# An antibody Fv against the immunity protein Imm1

Our target is Imm1 from Lachnospiraceae, or possibly one domain of it: MIVKKALYDEWKSNINYGGIVQVTSWDEVEKLIYSLDGLKHTQVIFTDEEEDSLICIGGGNEGFYNVYITLDDNESFYDLVNPYGRNDKVLHLVTGGQLGDFEEEICVTIDMVLLAAKTFCMEGVVEEDLTWNYRK

Our starting Fv is: VH: EVQLQQSGAELVKPGASVKLSCTASGFTITKYPIHWVKQRPEQGLEWIGRIRRSLDIIKYDPKFQGKATITADTSSNSAYLQLSSLTSEDTAVYYCSRSESPRGLDYWGQGTLVTVSA VL: DIQMTQSPSSLSASLGGKVTITCKASQDVYNILAWYQHKPGKGPRLLIHYVDELEPGIPSRFSGSGSGRDYSFSISNLEPEDIATYYCLQNGQGRTFGGGTKLEIK

Co-folded model of the target and the binder:
Amino acid sequence: MIVKKALYDEWKSNINYGGIVQVTSWDEVEKLIYSLDGLKHTQVIFTDEEEDSLICIGGGNEGFYNVYITLDDNESFYDLVNPYGRNDKVLHLVTGGQLGDFEEEICVTIDMVLLAAKTFCMEGVVEEDLTWNYRK
Amino acid sequence: EVQLQQSGAELVKPGASVKLSCTASGFTITKYPIHWVKQRPEQGLEWIGRIRRSLDIIKYDPKFQGKATITADTSSNSAYLQLSSLTSEDTAVYYCSRSESPRGLDYWGQGTLVTVSA
Amino acid sequence: DIQMTQSPSSLSASLGGKVTITCKASQDVYNILAWYQHKPGKGPRLLIHYVDELEPGIPSRFSGSGSGRDYSFSISNLEPEDIATYYCLQNGQGRTFGGGTKLEIK
């Protein structure tokens, strides 16, 4: 597994008690993803030691998430796309403790999140069997 | 140097099966998906499917399910395409290729001609 | 299933000239689109990925543009070695090649 650590949040009122943990297995990654609820845990980042390659997963409220990957230290991004979502419809997700407006087209379900995260954490690439929007 | 070396041309009878090989050098097939692409005479390219050895996942275009079987052997660093129940519509050049991310199919083999003739 | 409509299917141009080939997708391909050169007896060669990013070693007279469903590929200052068939490939949702464009130089 090329991912070495996770940066997670843990909100109690207005204070983030989250931190950084080392991860060594897919089971640890999967547990952190399932902990996202859009309330206490609203964002997790899985990355290598240098933090140049990362996946960021936010939300979890009502079963929806936003996911992006950078492989080049934030020079370009891959946004995970929900091919059944609309770009003129907005869902409200809490990411990093902040309520935000997300186009339905980039609000994905847990099955897509787990597939994207497994490929990234194990292989260090985006999952080709999912739909991604490439932006610079 | 990254290379994909494909097996030689095949002349086969209708109803038979054929197995084509694609041997990688300069990388391991456990790290990169291997794809197969068909090109009929005077026609364009058609994606058949791919195999990912790192996750043991195989995916086919629905058009080729039941026709094509993709396998791999990590010990020989090779991928294989088996075509069954051959008809004249299977007469084509078959390419293997690798991908890195959704960037595209960056390295290709030289192609293998399969001719199905009575 | 995403359909890719590539135009024209064939074209003829003069040395030193410029040609433009288009691909239209049936759905958004989210800028995950590549262009390939294919010469007889060889495997296709990746020229451009992500719409407009040239592969290493590809001359700058090759260019790409587009977004959404509409993409274009151009070759300027045509040279004899540019005689080939050209394909787009969408890799954003599955994998679909355009029908190809056979370029001849007169």
């Amino acid at each position: 597994m090329i991912v070495k650590k996770a940066l997670y949040d843990e909100w109690k009122s207005n204070i983030n008690y989250g931190g950084i943990v080392q991860v060594t297995s897919w089971d640890e990654v999967e547990k952190l993803i399932y902990s996202l609820d859009g309330l206490k845990h609203t964002q997790v980042i899985f990355t290598d030691e240098e933090e140049d390659s990362l996946i960021c997963i936010g939300g979890g409220n009502e079963g929806f998430y936003n996911v992006y990957i950078t492989l080049d230290d934030n020079e370009s991004f891959y946004d995970l796309v929900n091919p059944y979502g609309r770009n003129d419809k907005v869902l409200h997700l809490v990411t990093g403790g902040q309520l935000g407006d997300f186009e339905e087209e980039i609000c994905v379900t847990i099955d897509m999140v787990l597939l994207a995260a497994k490929t990234f954490c194990m292989e260090g690439v985006v999952e080709e069997d999912l739909t991604w929007n490439y932006r610079k | 140097e990254v290379q994909l070396q494909q097996s030689g041309a095949e002349l086969v009878k209708p109803g038979a099966s054929v197995k084509l090989s694609c041997t990688a050098s300069g990388f391991t097939i456990t790290k990169y998906p291997i794809h197969w692409v068909k090109q009929r005479p005077e026609q364009g390219l058609e994606w058949i499917g791919r195999i990912r050895r790192s996750l043991d996942i195989i995916k086919y275009d629905p058009k080729f399910q039941g026709k094509a079987t993709i396998t791999a052997d990590t010990s020989s660093n090779s991928a294989y395409l088996q075509l069954s129940s051959l008809t004249s519509e299977d007469t084509a050049v078959y390419y293997c290729s690798r991908s890195e991310s959704p960037r595209g199919l960056d390295y290709w083999g030289q192609g293998t001609l399969v001719t199905v003739s009575a | 299933d995403i359909q890719m409509t590539q135009s024209p299917s064939s074209l003829s141009a003069s040395l030193g000239g410029k040609v433009t080939i288009t691909c239209k997708a049936s759905q958004d391909v989210y800028n995950i689109l590549a262009w390939y050169q294919h010469k007889p007896g060889k495997g296709p060669r990746l020229l451009i990925h992500y719409v407009d990013e040239l592969e290493p070693g590809i001359p700058s007279r090759f260019s790409g543009s587009g977004s959404g469903r509409d993409y274009s590929f151009s070759i300027s200052n045509l040279e004899p070695e540019d005689i080939a068939t050209y394909y787009c490939l969408q890799n954003g949702q599955g994998r679909t090649f355009g029908g190809g464009t056979k370029l001849e130089i007169k």

The site has an acidic stretch, running from helical E123 into a loop bearing E127, E128 and D129, and a neighboring patch of strand residues including Y78, W132 and Y134. The VH loops mainly face the first, the VL loops the second.

Numbering is sequential along each chain. Residues labeled VH or VL are the antibody's, and all others are the target's. Every structure and effect on binding here is computed, with nothing measured. We compare each candidate with the working design, the best one so far.

## The VL loops along the strand

We begin with VL Y30F, and computed binding drops sharply. The tyrosine lies against V81, E105, T131 and N133, hydrogen-bonds to E105 and pairs its backbone with that of Y134. Phenylalanine yields no reliable pose. Since only the hydroxyl is removed, the bond to E105 probably matters.

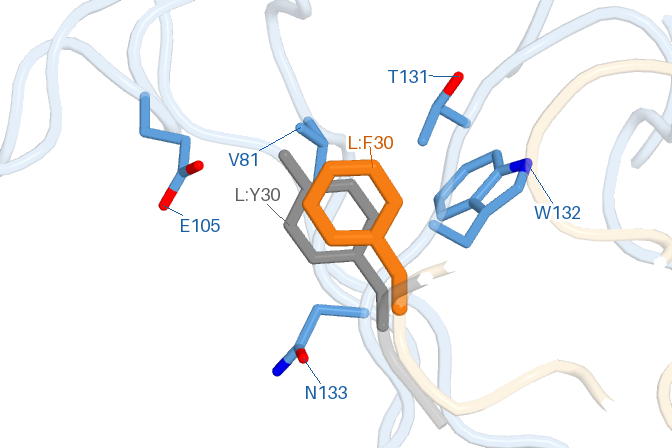
VL Y30F near V81, E105, T131, W132 and N133, with the old side chain gray, the new one orange and target residues blue. Throughout, dashed lines are the polar contacts of just the one model drawn; the description keeps to bonds found in a majority of the models.

With VL G92Q, the modelled interface deteriorates badly. Glycine only grazes L130, T131 and W132, and with glutamine the complex cannot be placed with confidence. This long side chain may not fit the space available.

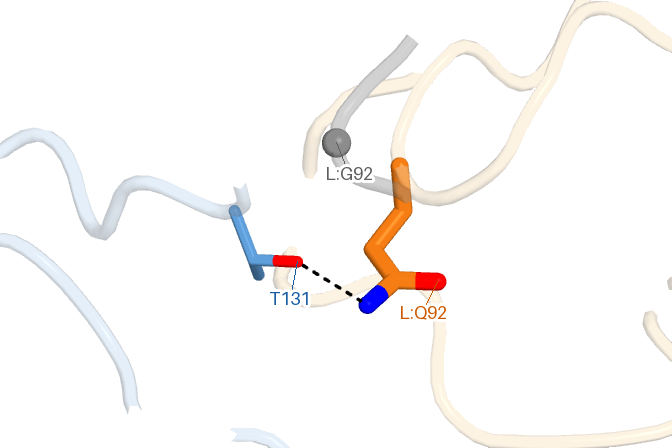
VL G92Q beside T131.

VL G92L is also expected to be a much weaker binder. Again no dependable pose emerges. Leucine is bulky and its side chain cannot hydrogen-bond, which may suit this spot poorly.

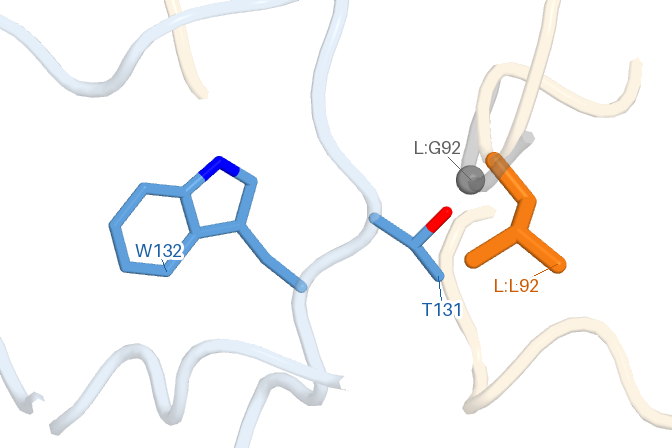
VL G92L laid onto the earlier design's pose, with T131 and W132.

## The VH residues around E128

VH S99T is expected to reduce affinity greatly. Serine donates a hydrogen bond to E128, while the threonine candidate has no trustworthy pose. The hydroxyl remains, so perhaps the added methyl crowds it out of position.

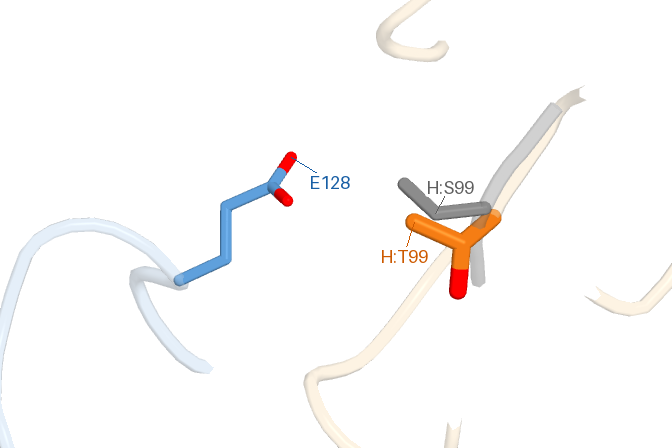
VH S99T beside E128.

Next comes VH P33N, and the modelled interface improves markedly. Proline scarcely reaches E128, whereas asparagine hydrogen-bonds to it, an amide donor being a natural partner for a carboxylate. VH R53 also gains salt bridges to E123 and E128, while VH S54 and VH L55 lose their contacts with E123 and VH K59 its bridge to D129. The benefit may come from both the new bond and this rearrangement. This becomes the working design.

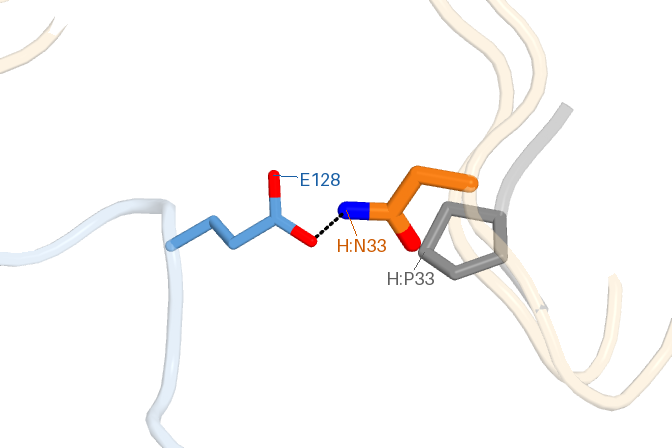
VH P33N beside E128.

At that same position, VH N33Y sends computed binding far down. Asparagine's bond to E128 gives way to a complex with no credible pose. Tyrosine can donate a hydrogen bond too, but its ring is probably too large here. We keep asparagine.

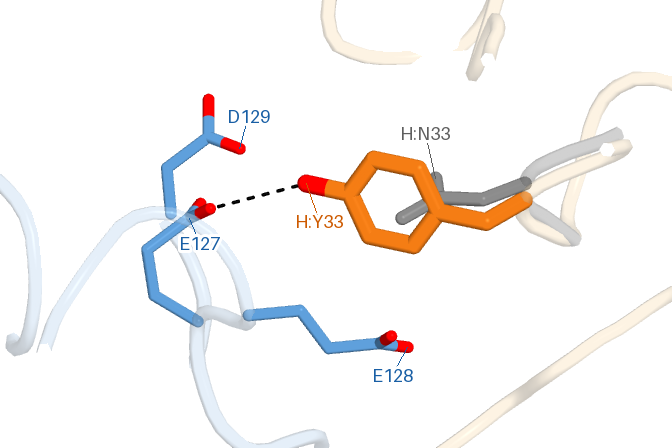
VH N33Y with E127, E128 and D129.

## The flanks of the site

VL D52Y is expected to reduce affinity. In the working design, this aspartate forms a salt bridge with K136. Tyrosine merely brushes Y134 and K136, and VL E53 stops packing on Y134. The ring apparently offers too little to replace the charge pair.

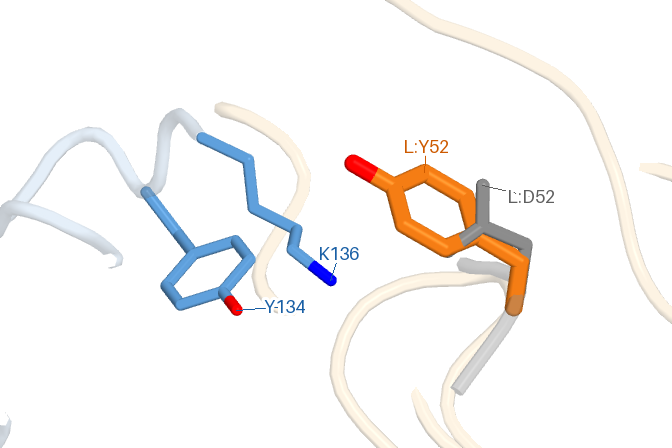
VL D52Y near Y134 and K136.

For VH S54G, computed binding goes down. Neither residue holds a steady target contact, so direct contacts do not explain it. Glycine may loosen the loop: VH R53, VH S99 and the VH S101 backbone all lose bonds to E128, although new ones form to E128, D129 and V126.

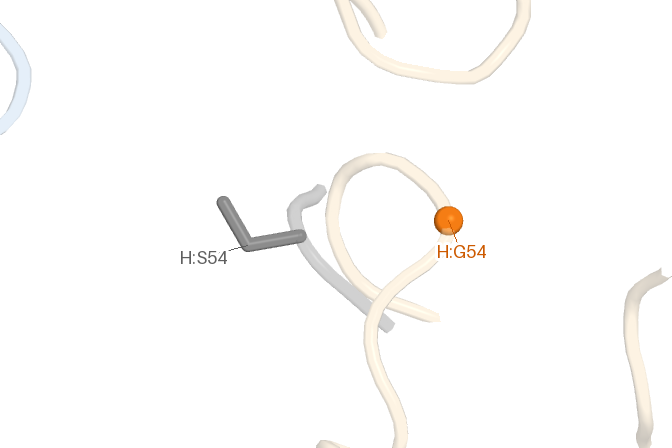
VH S54G, with the old binder laid onto the new pose and no target residue close enough to draw.

VL Y30E makes the modelled interface deteriorate severely. Glutamate still rests on V81 and N133, but loses tyrosine's other contacts and brings a negative charge close to E105. VL I32 also slips off Y134. Together with the phenylalanine result, this suggests the position needs both the ring and its hydroxyl.

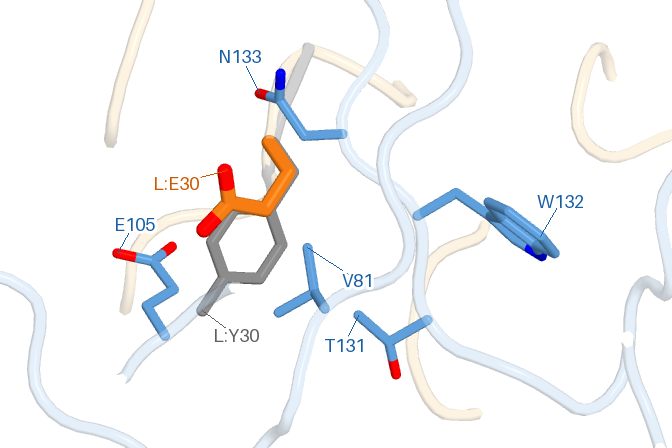
VL Y30E among V81, E105, T131, W132 and N133.

## The VH loops over the acidic stretch

VH R53V is expected to be a far weaker binder. Arginine packs on E123 and forms salt bridges with both E123 and E128; valine, short and neutral, holds no steady contact. VH S54 and VH L55 return to E123, but evidently cannot compensate, and the bond from VH R52 to T119 also goes.

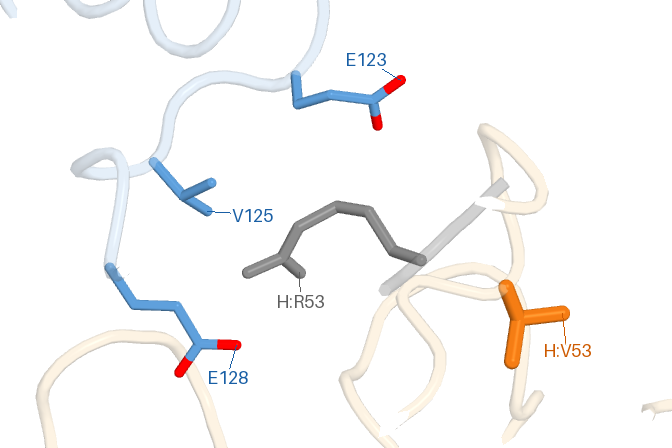
VH R53V with E123, V125 and E128.

Computed binding falls steeply with VH P102A. Proline packs on V126, whereas alanine only skims E128. VH R52 lets go of T119, and VL I32 of Y134. Proline plausibly supplies both a hydrophobic contact and the stiffness that shapes CDR-H3.

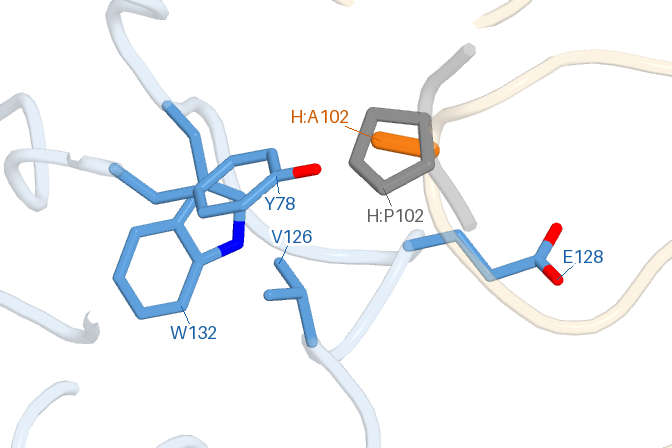
VH P102A among Y78, V126, E128 and W132.

With VH K59V, the modelled interface deteriorates. Lysine is hardly touching D129 in the working design, and valine actually packs against it. However, VH R52 loses its links to T119 and E127, and VH R53 its bridge to E123, with other VH residues taking over. Removing a positive charge beside this acidic loop may unsettle the network.

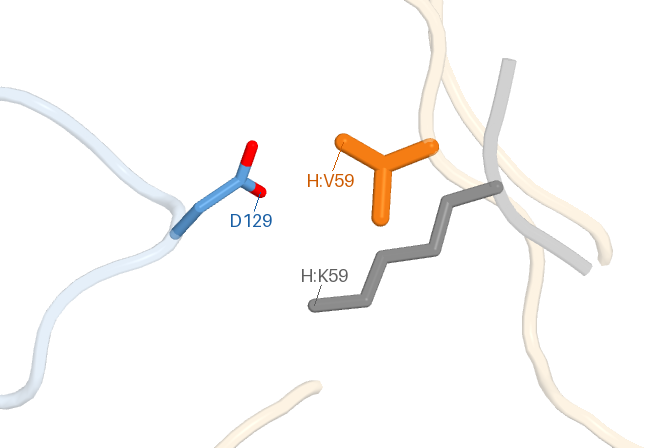
VH K59V beside D129.

## The target loop and adjoining strand

VL G92N is expected to enhance affinity. Where glycine made only glancing contact, asparagine packs on T131 and hydrogen-bonds to the backbone of W132. Shorter than glutamine and more polar than leucine, it seems to have the right reach and chemistry for that backbone. It joins VH P33N in the working design.

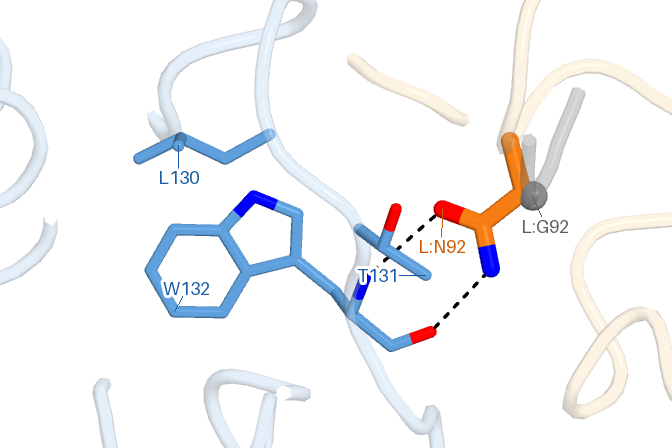
VL G92N with L130, T131 and W132.

VH S99H lowers computed binding. Histidine keeps the hydrogen bond to E128 and adds packing, and VH H35 and VH R50 engage E128 as well. But VH R53 and the VH S101 backbone lose it, and VL N31 loses the Y134 backbone. As with threonine, extra bulk seems to disturb an arrangement that serine fits.

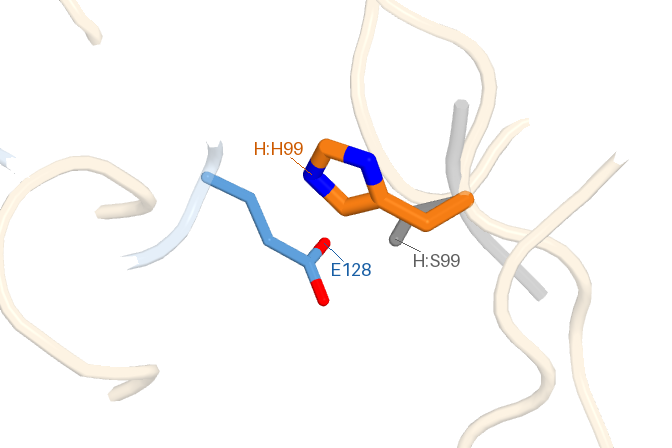
VH S99H beside E128.

VH R53L is expected to be a weaker binder. Like valine, leucine gives up both salt bridges and finds no steady contact. VH R52 also loses T119 and E127, though neighboring residues pick them up. Both substitutions suggest that this position needs arginine's charge and reach.

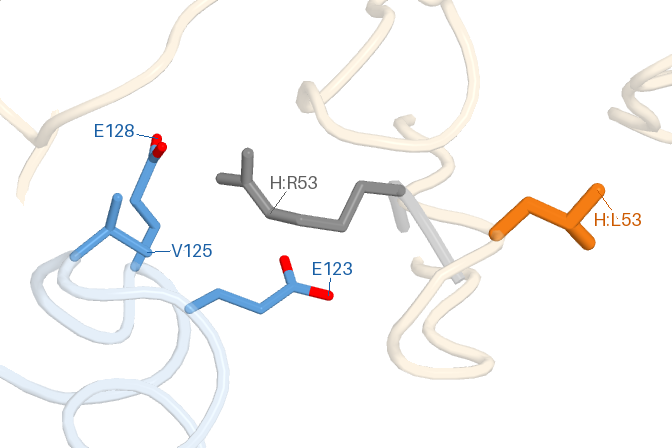
VH R53L with E123, V125 and E128.

VL Y50M leaves computed binding essentially unchanged. Methionine loses the hydrogen bond to Y78 but still packs on Y78 and Y134, so packing is probably what counts here. The working design retains tyrosine.

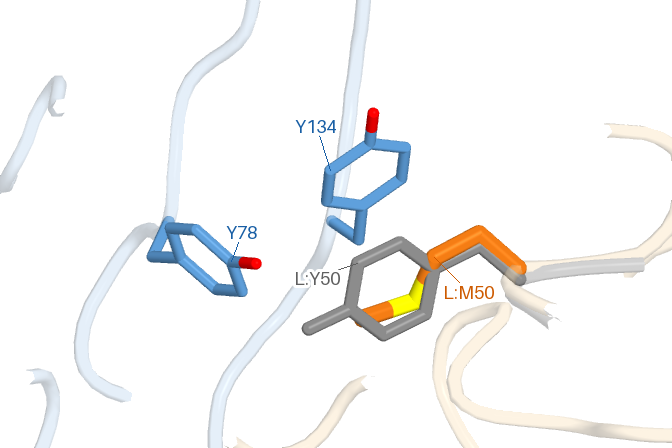
VL Y50M against Y78 and Y134.

With VH S101N, the modelled interface improves. Serine contributes a hydrogen bond from its backbone to E128. Asparagine preserves it, packs on V125 and V126, and bonds to the V126 backbone, while VH E100 also settles against V125. The amide appears to extend the interface without disturbing what is there, and we carry it forward.

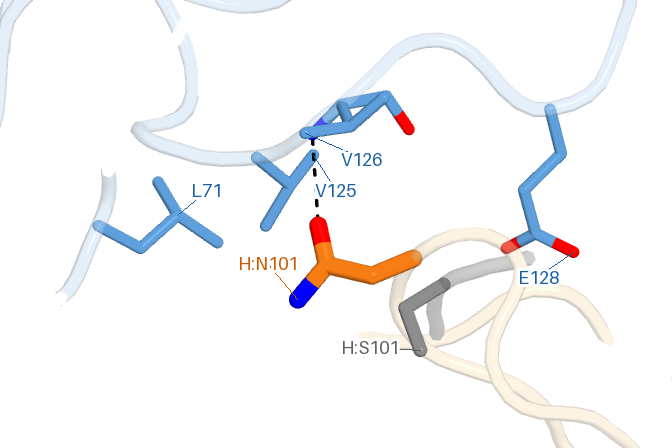
VH S101N with L71, V125, V126 and E128.

## What Imm1 wants from a binder

The best design combines VH P33N, VH S101N and VL G92N, and is expected to be a much stronger binder than the starting Fv: VH: EVQLQQSGAELVKPGASVKLSCTASGFTITKYNIHWVKQRPEQGLEWIGRIRRSLDIIKYDPKFQGKATITADTSSNSAYLQLSSLTSEDTAVYYCSRSENPRGLDYWGQGTLVTVSA VL: DIQMTQSPSSLSASLGGKVTITCKASQDVYNILAWYQHKPGKGPRLLIHYVDELEPGIPSRFSGSGSGRDYSFSISNLEPEDIATYYCLQNNQGRTFGGGTKLEIK

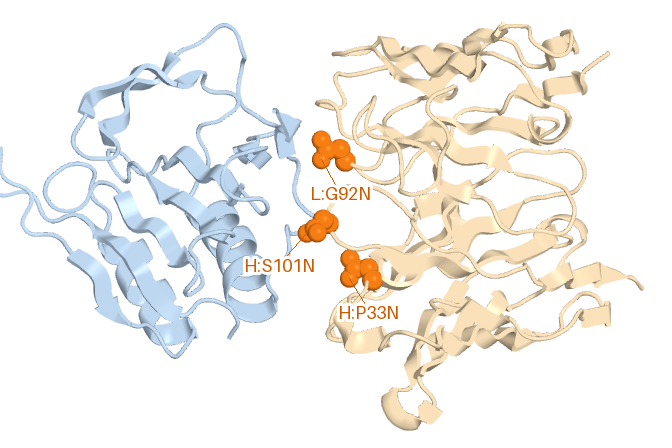
The whole final complex, with the target pale blue, the binder pale orange and side chains that differ from the start as orange spheres.

The predictions favor surrounding E128 with compact hydrogen-bond donors, namely VH N33, VH S99 and the VH N101 backbone, supported by salt bridges from VH R53 and VL R95. They favor positive charge along the rest of the acidic stretch, where VH R52 and VH R53 meet E123, VH R52 reaches E127, and VH R50 and VH K59 meet D129. At K136 the preference reverses, with VL D52 and VL E53 supplying negative charge.

For packing, they favor tyrosine at VL 30, with its hydroxyl available to E105, and proline at VH 102 against V126. VL 50 accepts either tyrosine or methionine against Y78 and Y134. Where the target offers backbone, at V126 and W132, asparagine is favored at VH 101 and VL 92.

The same predictions argue against larger side chains at VH 33, VH 99 and VL 92, glycine at VH 54, an acid facing E105, and trading the charges at VH 53, VH 59 or VL 52 for hydrophobic groups. Added contacts appear to help most when the bonds around E128 stay in place.